The target is a Peptidase A2 domain-containing protein from Bacillota, and the chain shown may be just one domain of it. The family takes its name from retroviral-type aspartic proteases.

Target sequence: MNIHMEDGLPIVSVSLGYKGRILILNNVLLDTGCSNTIFDTDEVEEVGLIIDRKNGRPTRMYGVGGESELCFEQTIRDLEIDNFLLDSFQLQLGITKETYGFNGILGIDFMIKSGLVIDLKEKTAYRK

The site lies largely on β-strands. One stretch runs through the target's Ser13, Val14 and Ser15, and another through Arg21, Ile22, Leu23 and Ile24. Greasy side chains and exposed strand backbone sit side by side here, with the acidic Glu80 and the polar Asn83 nearby.

The binder is a nanobody, a single antibody domain that reaches its target mainly through three loops, CDR1 to CDR3. Numbers count straight along each chain as shown, not by an antibody scheme.

Starting binder sequence: QVQLVESGGGLVQPGGSLRLSCAASGFTFSTYIMGWFRQDPGKEREFVAALSGNGGTAAYADSVKGRFTISRDNAKNTLYLQMNNPKPEDTAVYYCARQRSRTFVSSADEYDYWGQGTQVTVSS

Predicted complex (target, then binder):
Amino acid sequence: MNIHMEDGLPIVSVSLGYKGRILILNNVLLDTGCSNTIFDTDEVEEVGLIIDRKNGRPTRMYGVGGESELCFEQTIRDLEIDNFLLDSFQLQLGITKETYGFNGILGIDFMIKSGLVIDLKEKTAYRK
Amino acid sequence: QVQLVESGGGLVQPGGSLRLSCAASGFTFSTYIMGWFRQDPGKEREFVAALSGNGGTAAYADSVKGRFTISRDNAKNTLYLQMNNPKPEDTAVYYCARQRSRTFVSSADEYDYWGQGTQVTVSS
């Protein structure tokens, strides 16, 4: 992934694969201070990532500057983020574009699971 | 007038390698998601790969993951497909395409301009 600095924040694009559909999601914040990955529900609905009102649960996700976002957390099976397949993943969905101006946040959960290496000097992120 | 011109196709042995190129003109190349598709005679075009405008994010069809690599050189307005370890089922006409607007990349309907194609034949 190439990192673009926007107002001092690291912004990336990611590929998302789900149910045989693939999109490239731009304007995603790369945030080591965020425990959980969240995507903007309007931006990802095309691949079928929608809030599960039956089995999802409301929660709060805390991000840059200590602000929080009310979102829904649900287990997603066979989600692919940046060509890395997640058999089972606790994904959060919320209105991050309206609230923070990002289409999503890649959090520590994905970074650990994928083995992501962040090179801030070269402005790249890659998997080992 | 948007133009996309593929080159680099030909005959390749299984397990070999081949690199396809797509020369782009008539638009601001670096701002567009670009894709590769392929088509067998009598079948619909199949998604192969897509790449973000800055070249930092790639998406691949499952059938080519780990074997094919999409890349671009924005200074040369050129898109590439590196085909490693090709298989007979990779035999097809390969098309370069410009994505219409946005996020969904795996459907041919989301691409507004197409090259004329380059034939790749993997010997059996």
């Amino acid at each position: 992934m190439n990192i673009h600095m926007e107002d001092g924040l690291p912004i990336v694009s990611v590929s998302l694969g789900y149910k045989g559909r693939i999109l490239i999601l731009n304007n995603v914040l790369l945030d080591t201070g965020c425990s959980n990955t969240i995507f903007d529900t309007d931006e990802v609905e095309e691949v079928g990532l929608i809030i599960d009102r039956k089995n999802g649960r409301p929660t709060r996700m805390y991000g840059v500057g200590g602000e929080s976002e009310l979102c829904f957390e649900q287990t997603i099976r066979d989600l692919e983020i940046d060509n890395f397949l997640l058999d089972s993943f606790q994904l959060q969905l919320g209105i991050t574009k309206e609230t923070y101006g990002f289409n999503g946040i890649l959090g520590i959960d994905f970074m650990i699971k994928s083995g992501l290496v962040i090179d801030l000097k070269e402005k790249t992120a890659y998997r080992k | 007038q948007v133009q996309l011109v593929e080159s680099g196709g030909g005959l390749v042995q299984p397990g070999g390698s081949l690199r396809l190129s797509c020369a782009a003109s008539g638009f601001t190349f670096s701002t567009y998601i670009m894709g590769w598709f392929r088509q067998d005679p009598g079948k619909e075009r199949e998604f192969v790969a897509a790449l973000s405008g800055n070249g930092g994010t790639a998406a691949y069809a499952d059938s080519v993951k780990g074997r094919f690599t999409i890349s671009r050189d924005n200074a040369k307005n050129t898109l590439y497909l590196q085909m490693n370890n090709p298989k007979p089922e990779d035999t097809a006409v390969y098309y370069c395409a410009r994505q219409r607007s946005r996020t969904f990349v795996s459907s041919a309907d989301e691409y507004d301009y197409w090259g004329q194609g380059t034939q790749v034949t993997v010997s059996s």

All structures and binding effects here are computed, not measured.

In the starting model, the binder's Ile33 (CDR1) and Phe47 (framework) rest on the target's Ile24 and Ile22. Thr57 and Ala58 in CDR2 reach Ser13 and Asn83. Framework Lys65 forms a salt bridge with Glu80, while Asp62 sits near that same acid, like charge facing like. In CDR3, residues 103 to 106 run along Arg21 to Ile24. This starting design is the first reference; each candidate is compared with the reference of the moment and replaces it only if it is predicted to do better.

Can the Thr57 to Val variant, in CDR2, out-bind the reference?
Prediction: No, it falls short, and the reference stays. Thr57's side chain hydrogen-bonds to the backbone of the target's Ser13 and touches Ser13, Val14, Ser15 and Ile24. The model finds no reliable pose for Val57, so its contacts can't be read. Val is close to Thr in size but has no hydroxyl, so the lost hydrogen bond is a likely reason.

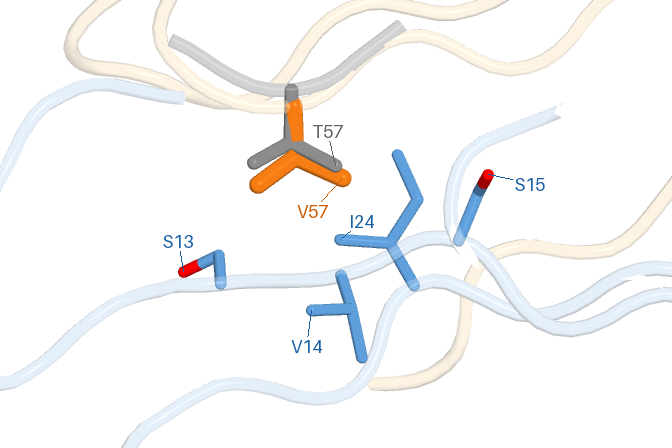
Thr57 to Val, laid onto the earlier design's pose, with the old side chain gray, the new one orange and the target's Ser13, Val14, Ser15 and Ile24 blue. Only one of the repeated predictions is pictured each time, with dashes for its possible hydrogen bonds; the text follows the consensus of the predictions, so the two can differ.

Does Phe104 to Met, in CDR3, make the binder–target association less stable?
Prediction: Yes, it becomes less stable, and the mutation is dropped. Phe104 lies against the target's Arg21 and Ile22. With Met104 the modelled placement is too uncertain to interpret. Both side chains are large and mostly nonpolar, so the known contacts don't explain the drop.

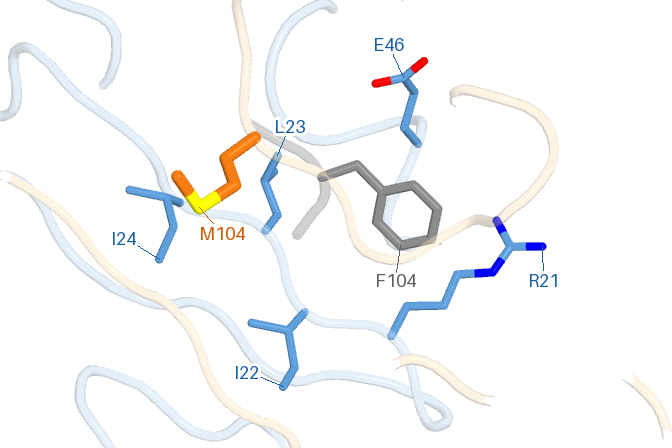
Phe104 to Met, shown with the target's Arg21, Ile22, Leu23, Ile24 and Glu46.

Does Thr103 to Trp, in CDR3, weaken binding?
Prediction: Yes, it does; the reference is unchanged. Thr103 pairs with the target's Ile24, backbone to backbone. No trustworthy contacts emerge for Trp103. Since the original bond doesn't use the side chain, the trouble may be that a bigger, greasier group fits poorly here.

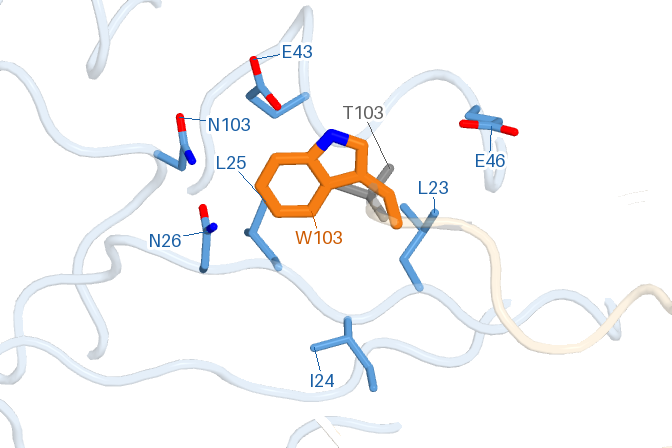
Thr103 to Trp, shown with the target's Leu23, Ile24, Leu25, Asn26, Glu43, Glu46 and Asn103.

What does Thr57 to His, back in CDR2, do to affinity for the target?
Prediction: It lowers it, so Thr57 remains. At stake are the same side-chain hydrogen bond to Ser13's backbone and the contacts with Ser13, Val14, Ser15 and Ile24. The model can't place His57 with confidence. His is polar but much larger than Thr, so polarity alone is probably not enough at this position.

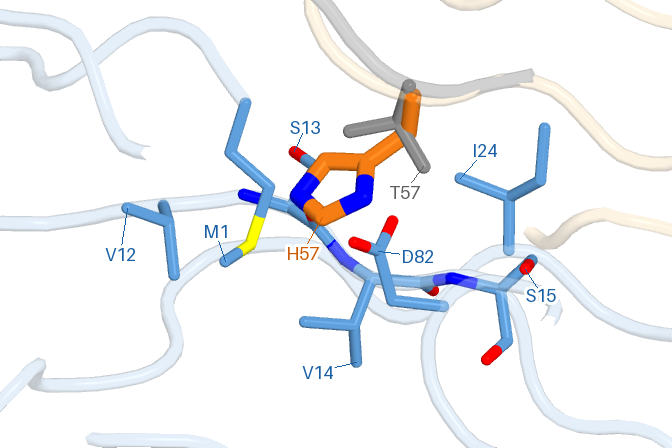
Thr57 to His, laid onto the earlier design's pose, with the target's Met1, Val12, Ser13, Val14, Ser15, Ile24 and Asp82.

Can the Gly56 to Tyr variant, in CDR2, out-bind the reference?
Prediction: No, it is weaker, and Gly56 is kept. Gly56 has only marginal contact with the target's Met1 and Asn2. Tyr56 yields no dependable pose. Gly has no side chain at all, so a large aromatic ring may simply be crowded here.

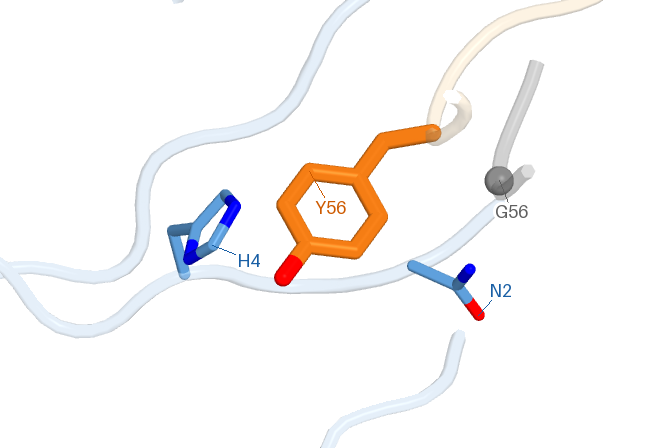
Gly56 to Tyr, shown with the target's Asn2 and His4.

Does Thr103 to Ile, in CDR3, make the association less stable?
Prediction: Yes, less stable, and the reference holds. Thr103 again starts with its backbone pairing to the target's Ile24. The pose for Ile103 is unsettled, so whether that pairing survives is unknown. Ile, like Trp, is larger and greasier than Thr, which may be what the position resists.

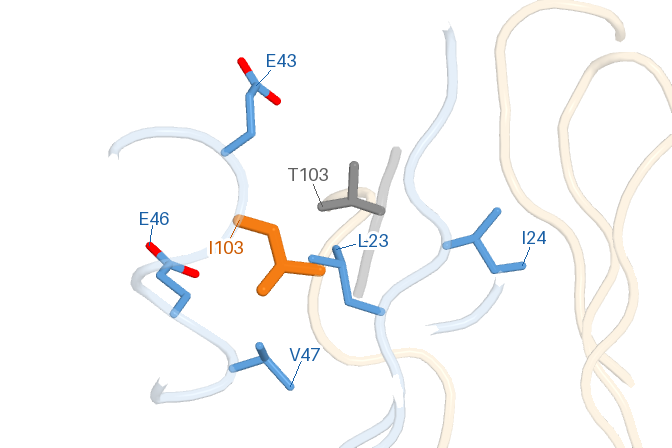
Thr103 to Ile, shown with the target's Leu23, Ile24, Glu43, Glu46 and Val47.

Does Arg102 to Phe, in CDR3, weaken binding?
Prediction: Yes, it does, and Arg102 stays. Arg102 has no lasting contact with the target in the reference, and the model gives no clear position for Phe102. The mutation trades a positive charge for a greasy ring, but the contacts offer no explanation for the loss.

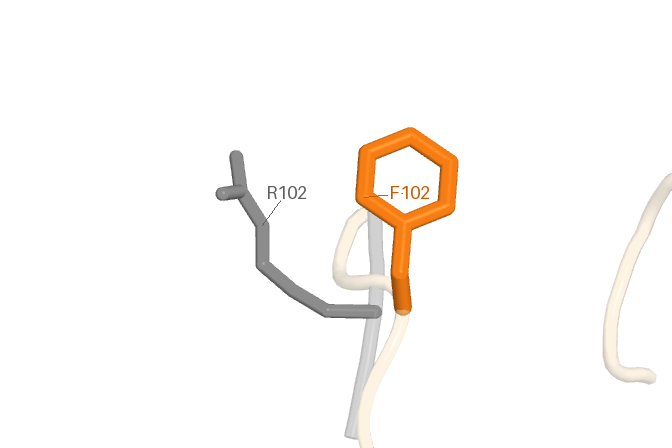
Arg102 to Phe, laid onto the earlier design's pose, with no target residue close enough to be drawn.

What does Val105 to Ile, in CDR3, do to affinity for the target?
Prediction: It lowers it, and Val105 remains. Val105 pairs backbone to backbone with the target's Ile22 and nestles against Ile22, Leu23 and Ile24. Ile105 can't be placed reliably. It is just as greasy but slightly larger, so a tight fit is one possible reason.

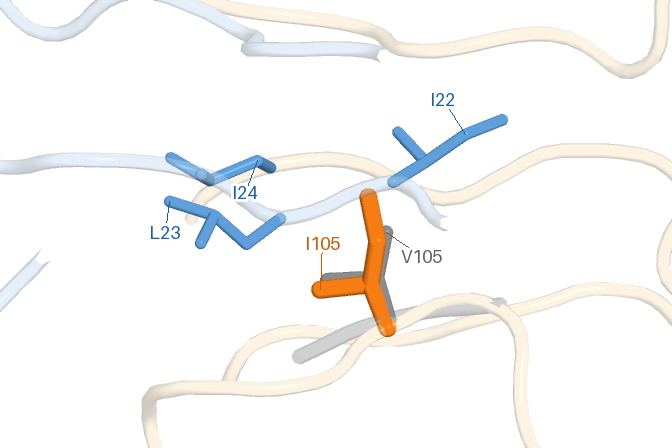
Val105 to Ile, shown with the target's Ile22, Leu23 and Ile24.

Can the Phe104 to Leu variant, in CDR3, out-bind the reference?
Prediction: Yes, it can, and it becomes the new reference. Phe104 touches the target's Arg21 and Ile22; Leu104 keeps only Arg21. Elsewhere, the binder's Arg102 gains a salt bridge with Glu46 and Ser106 now touches Arg21, though Glu110 comes near Glu46, like charge to like. The gain may come from that new salt bridge of opposite charges rather than from Leu104's own contacts.

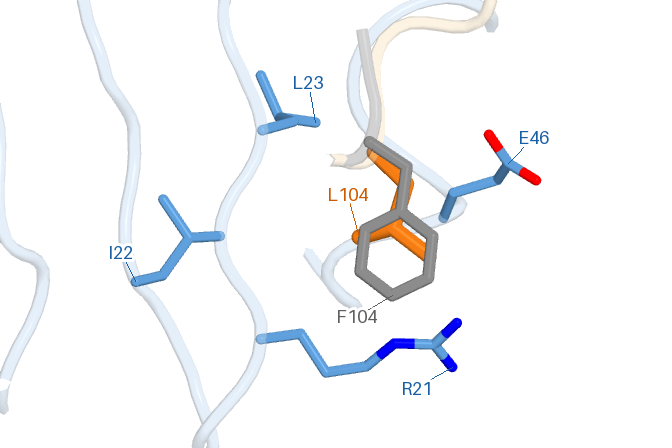
Phe104 to Leu, shown with the target's Arg21, Ile22, Leu23 and Glu46.

Does Thr57 to Trp, in CDR2, make the association less stable?
Prediction: Yes, much less stable, so the reference with Leu104 stands. Thr57 still hydrogen-bonds through its side chain to Ser13's backbone and touches the target's Ser13, Val14 and Ile24. No firm pose appears for Trp57. Its bulk probably doesn't suit a spot where a small hydroxyl-bearing side chain already fits.

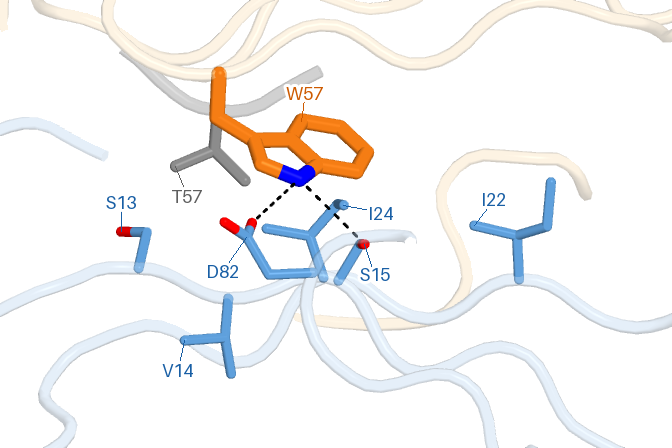
Thr57 to Trp, shown with the target's Ser13, Val14, Ser15, Ile22, Ile24 and Asp82.

Does Ser106 to Asn, in CDR3, weaken binding?
Prediction: No, it strengthens it by a wide margin, and Asn106 joins Leu104 in the new reference. Ser106 bonds to the target's Ile22 through both its side chain and its backbone. Asn106 loses the backbone pairing, but its side chain bonds to the backbones of both Gly20 and Ile22; contact with Arg21 and Ile22 remains. Leu104 also gains Val47. There are costs: Arg102's salt bridge with Glu46, Thr103's pairing with Ile24 and Val105's contact with Leu23 all go. Asn's longer polar side chain, reaching two backbone sites, is the likely benefit.

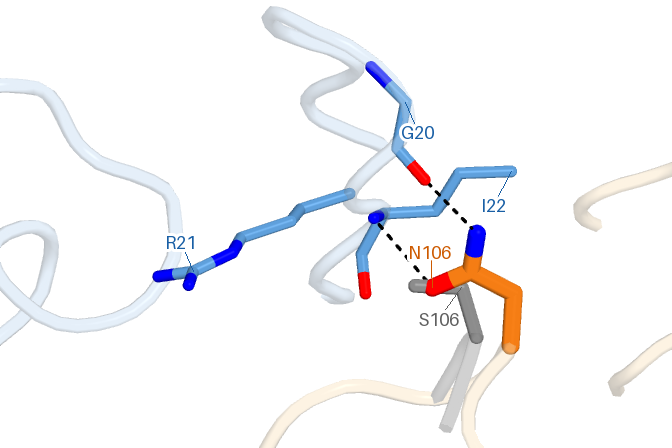
Ser106 to Asn, shown with the target's Gly20, Arg21 and Ile22.

What does Leu104 to His, in CDR3, do to affinity for the target?
Prediction: It lowers it sharply, and Leu104 is retained. Leu104 touches the target's Arg21, Glu46 and Val47. His104 keeps Arg21 and hydrogen-bonds to Glu46, but loses Val47. The binder's Glu110 also moves out of Glu46's neighborhood. The new bond doesn't appear to repay the swap of a greasy side chain for a polar one.

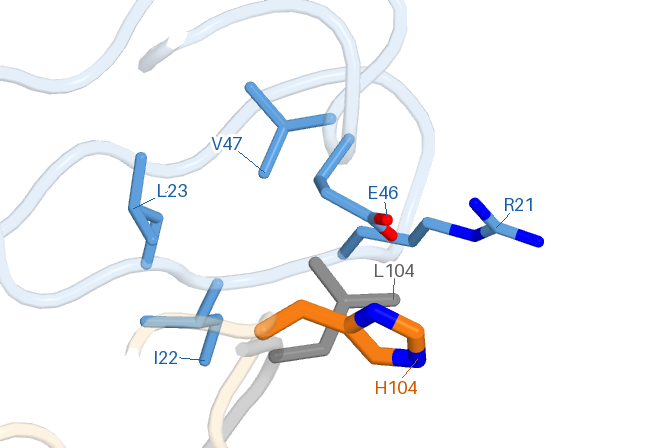
Leu104 to His, shown with the target's Arg21, Ile22, Leu23, Glu46 and Val47.

Can the Leu104 to Trp variant, in CDR3, out-bind the reference?
Prediction: No, it falls short, and Leu104 stays. Trp104 still meets the target's Arg21 and Glu46 but misses Val47. The binder's Phe47 also loses its contact with Ile22, and Glu110 is no longer near Glu46. Trp is greasy enough, so its size may be what disturbs the fit.

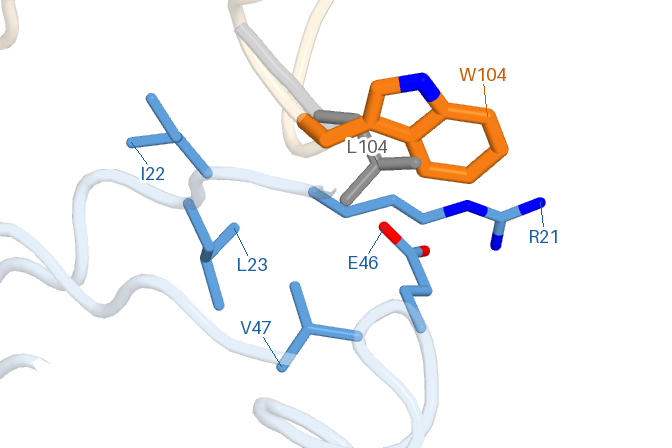
Leu104 to Trp, shown with the target's Arg21, Ile22, Leu23, Glu46 and Val47.

Does Thr103 to Ile, tried again on the current reference, make the association less stable?
Prediction: Yes, far less stable, and Thr103 is kept. Thr103 now rests against the target's Glu46 instead of pairing with Ile24. Ile103 again has no well-defined pose. A purely greasy side chain is probably a poor neighbor for a charged acid.

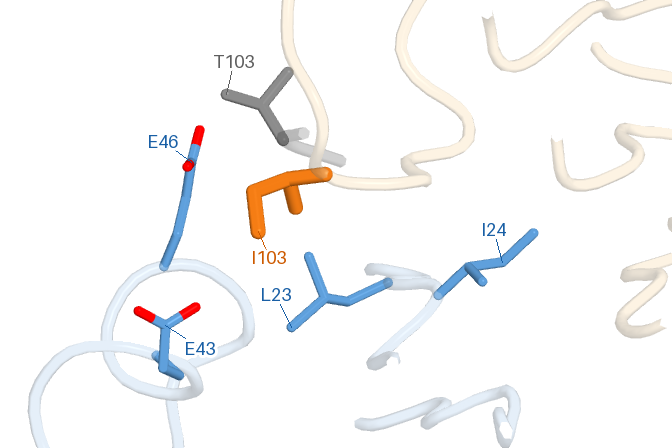
Thr103 to Ile, laid onto the earlier design's pose, with the target's Leu23, Ile24, Glu43 and Glu46.

Does Asn54 to Asp, in CDR2, weaken binding?
Prediction: No, it strengthens it greatly, and Asp54 enters the reference beside Leu104 and Asn106. Asn54 has no stable contact with the target. Asp54 hydrogen-bonds to His4, bonds to Asn2 through its own backbone, and touches both residues. Nearby, the binder's Gly56 pairs backbone to backbone with Met1, while Thr57 gives up Ile24. Asp's negative charge may suit His4, which can carry a positive one.

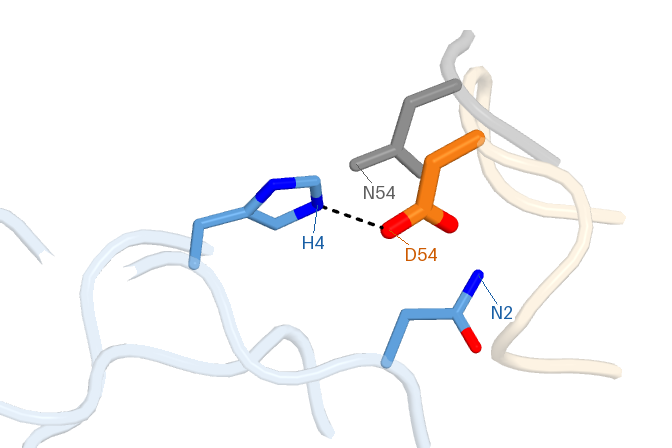
Asn54 to Asp, shown with the target's Asn2 and His4.

What does Ser107 to Asp, in CDR3, do to affinity for the target?
Prediction: It leaves it about the same, so the reference doesn't change. Neither Ser107 nor Asp107 holds a lasting contact with the target. With no partner in reach, the added negative charge probably has little to act on.

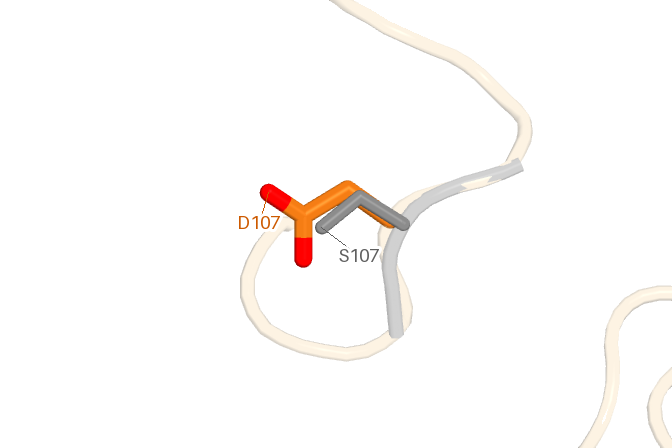
Ser107 to Asp, with no target residue close enough to be drawn.

Can the Leu51 to Val variant, in CDR2, out-bind the reference?
Prediction: No, it ties, and Leu51 stays. Both side chains only graze the target's Ile24. Trading one greasy group for a slightly smaller one at the edge of the contact probably changes little.

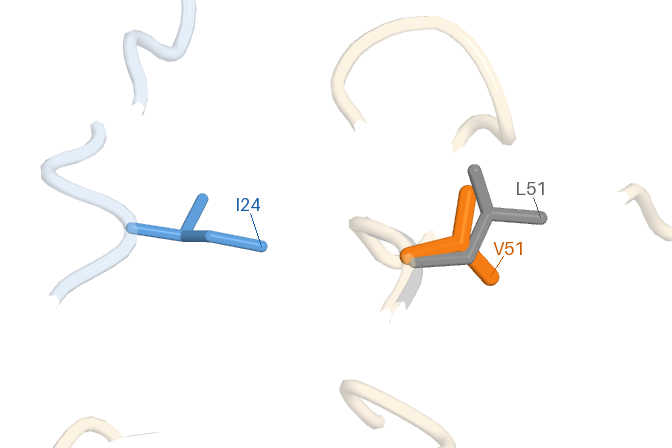
Leu51 to Val, shown with the target's Ile24.

Does Val105 to Asn, in CDR3, make the association less stable?
Prediction: Yes, far less stable, and Val105 is kept. Asn105 preserves the backbone pairing with the target's Ile22 and the contacts with Ile22 and Ile24. It even adds contact with Leu23 and a side-chain hydrogen bond to Ile24's backbone. The likely cost is placing a polar group among greasy neighbors.

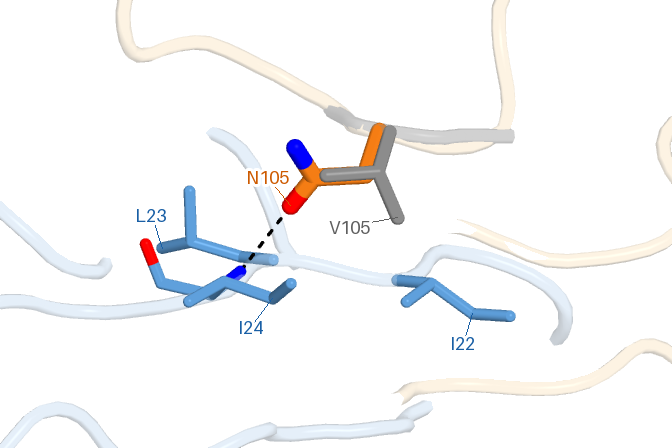
Val105 to Asn, shown with the target's Ile22, Leu23 and Ile24.

The best design overall is therefore the one carrying Phe104 to Leu, Ser106 to Asn and Asn54 to Asp, predicted to bind far better than the start.

Final binder sequence: QVQLVESGGGLVQPGGSLRLSCAASGFTFSTYIMGWFRQDPGKEREFVAALSGDGGTAAYADSVKGRFTISRDNAKNTLYLQMNNPKPEDTAVYYCARQRSRTLVNSADEYDYWGQGTQVTVSS

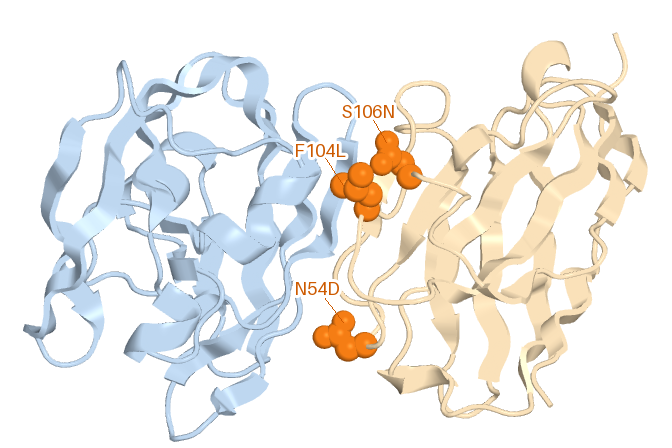
The whole final complex, with the target pale blue, the binder pale orange and the changed side chains, Leu104, Asn106 and Asp54, as orange spheres.

What does this target want from a binder? The predictions favor a CDR3 that follows the strand from Arg21 to Ile24. At position 105 they favor Val: slightly larger Ile does worse, and polar Asn much worse despite an extra hydrogen bond. At 104 they favor Leu, which touches Arg21, Glu46 and Val47. Phe, His and Trp all rank below it, and Met ranks below Phe, for reasons the contacts leave open. At 106, Asn is favored over Ser, probably because it reaches the backbones of Gly20 and Ile22.

In CDR2, position 57 favors Thr, small and able to hydrogen-bond to Ser13's backbone; Val, His and Trp all lose. Asp at 54 gives the binder a hold on Asn2 and His4, and Gly at 56 is better left without a side chain. The three gains were added in sequence, so Asn106 was judged only with Leu104 present, and Asp54 only with both; how each would fare alone is untested.

What the predictions advise against is bulk at 56 and 57, large greasy groups at 103, and polar groups at 104 and 105. Arg102 is better kept than changed to Phe, though the reason is unclear. Positions 51 and 107 tolerate the one mutation tried at each. Lys65's salt bridge with Glu80 seems worth keeping, while Asp62 near Glu80 and Glu110 near Glu46 place like charges together. None of these three was varied, so their worth remains an open question.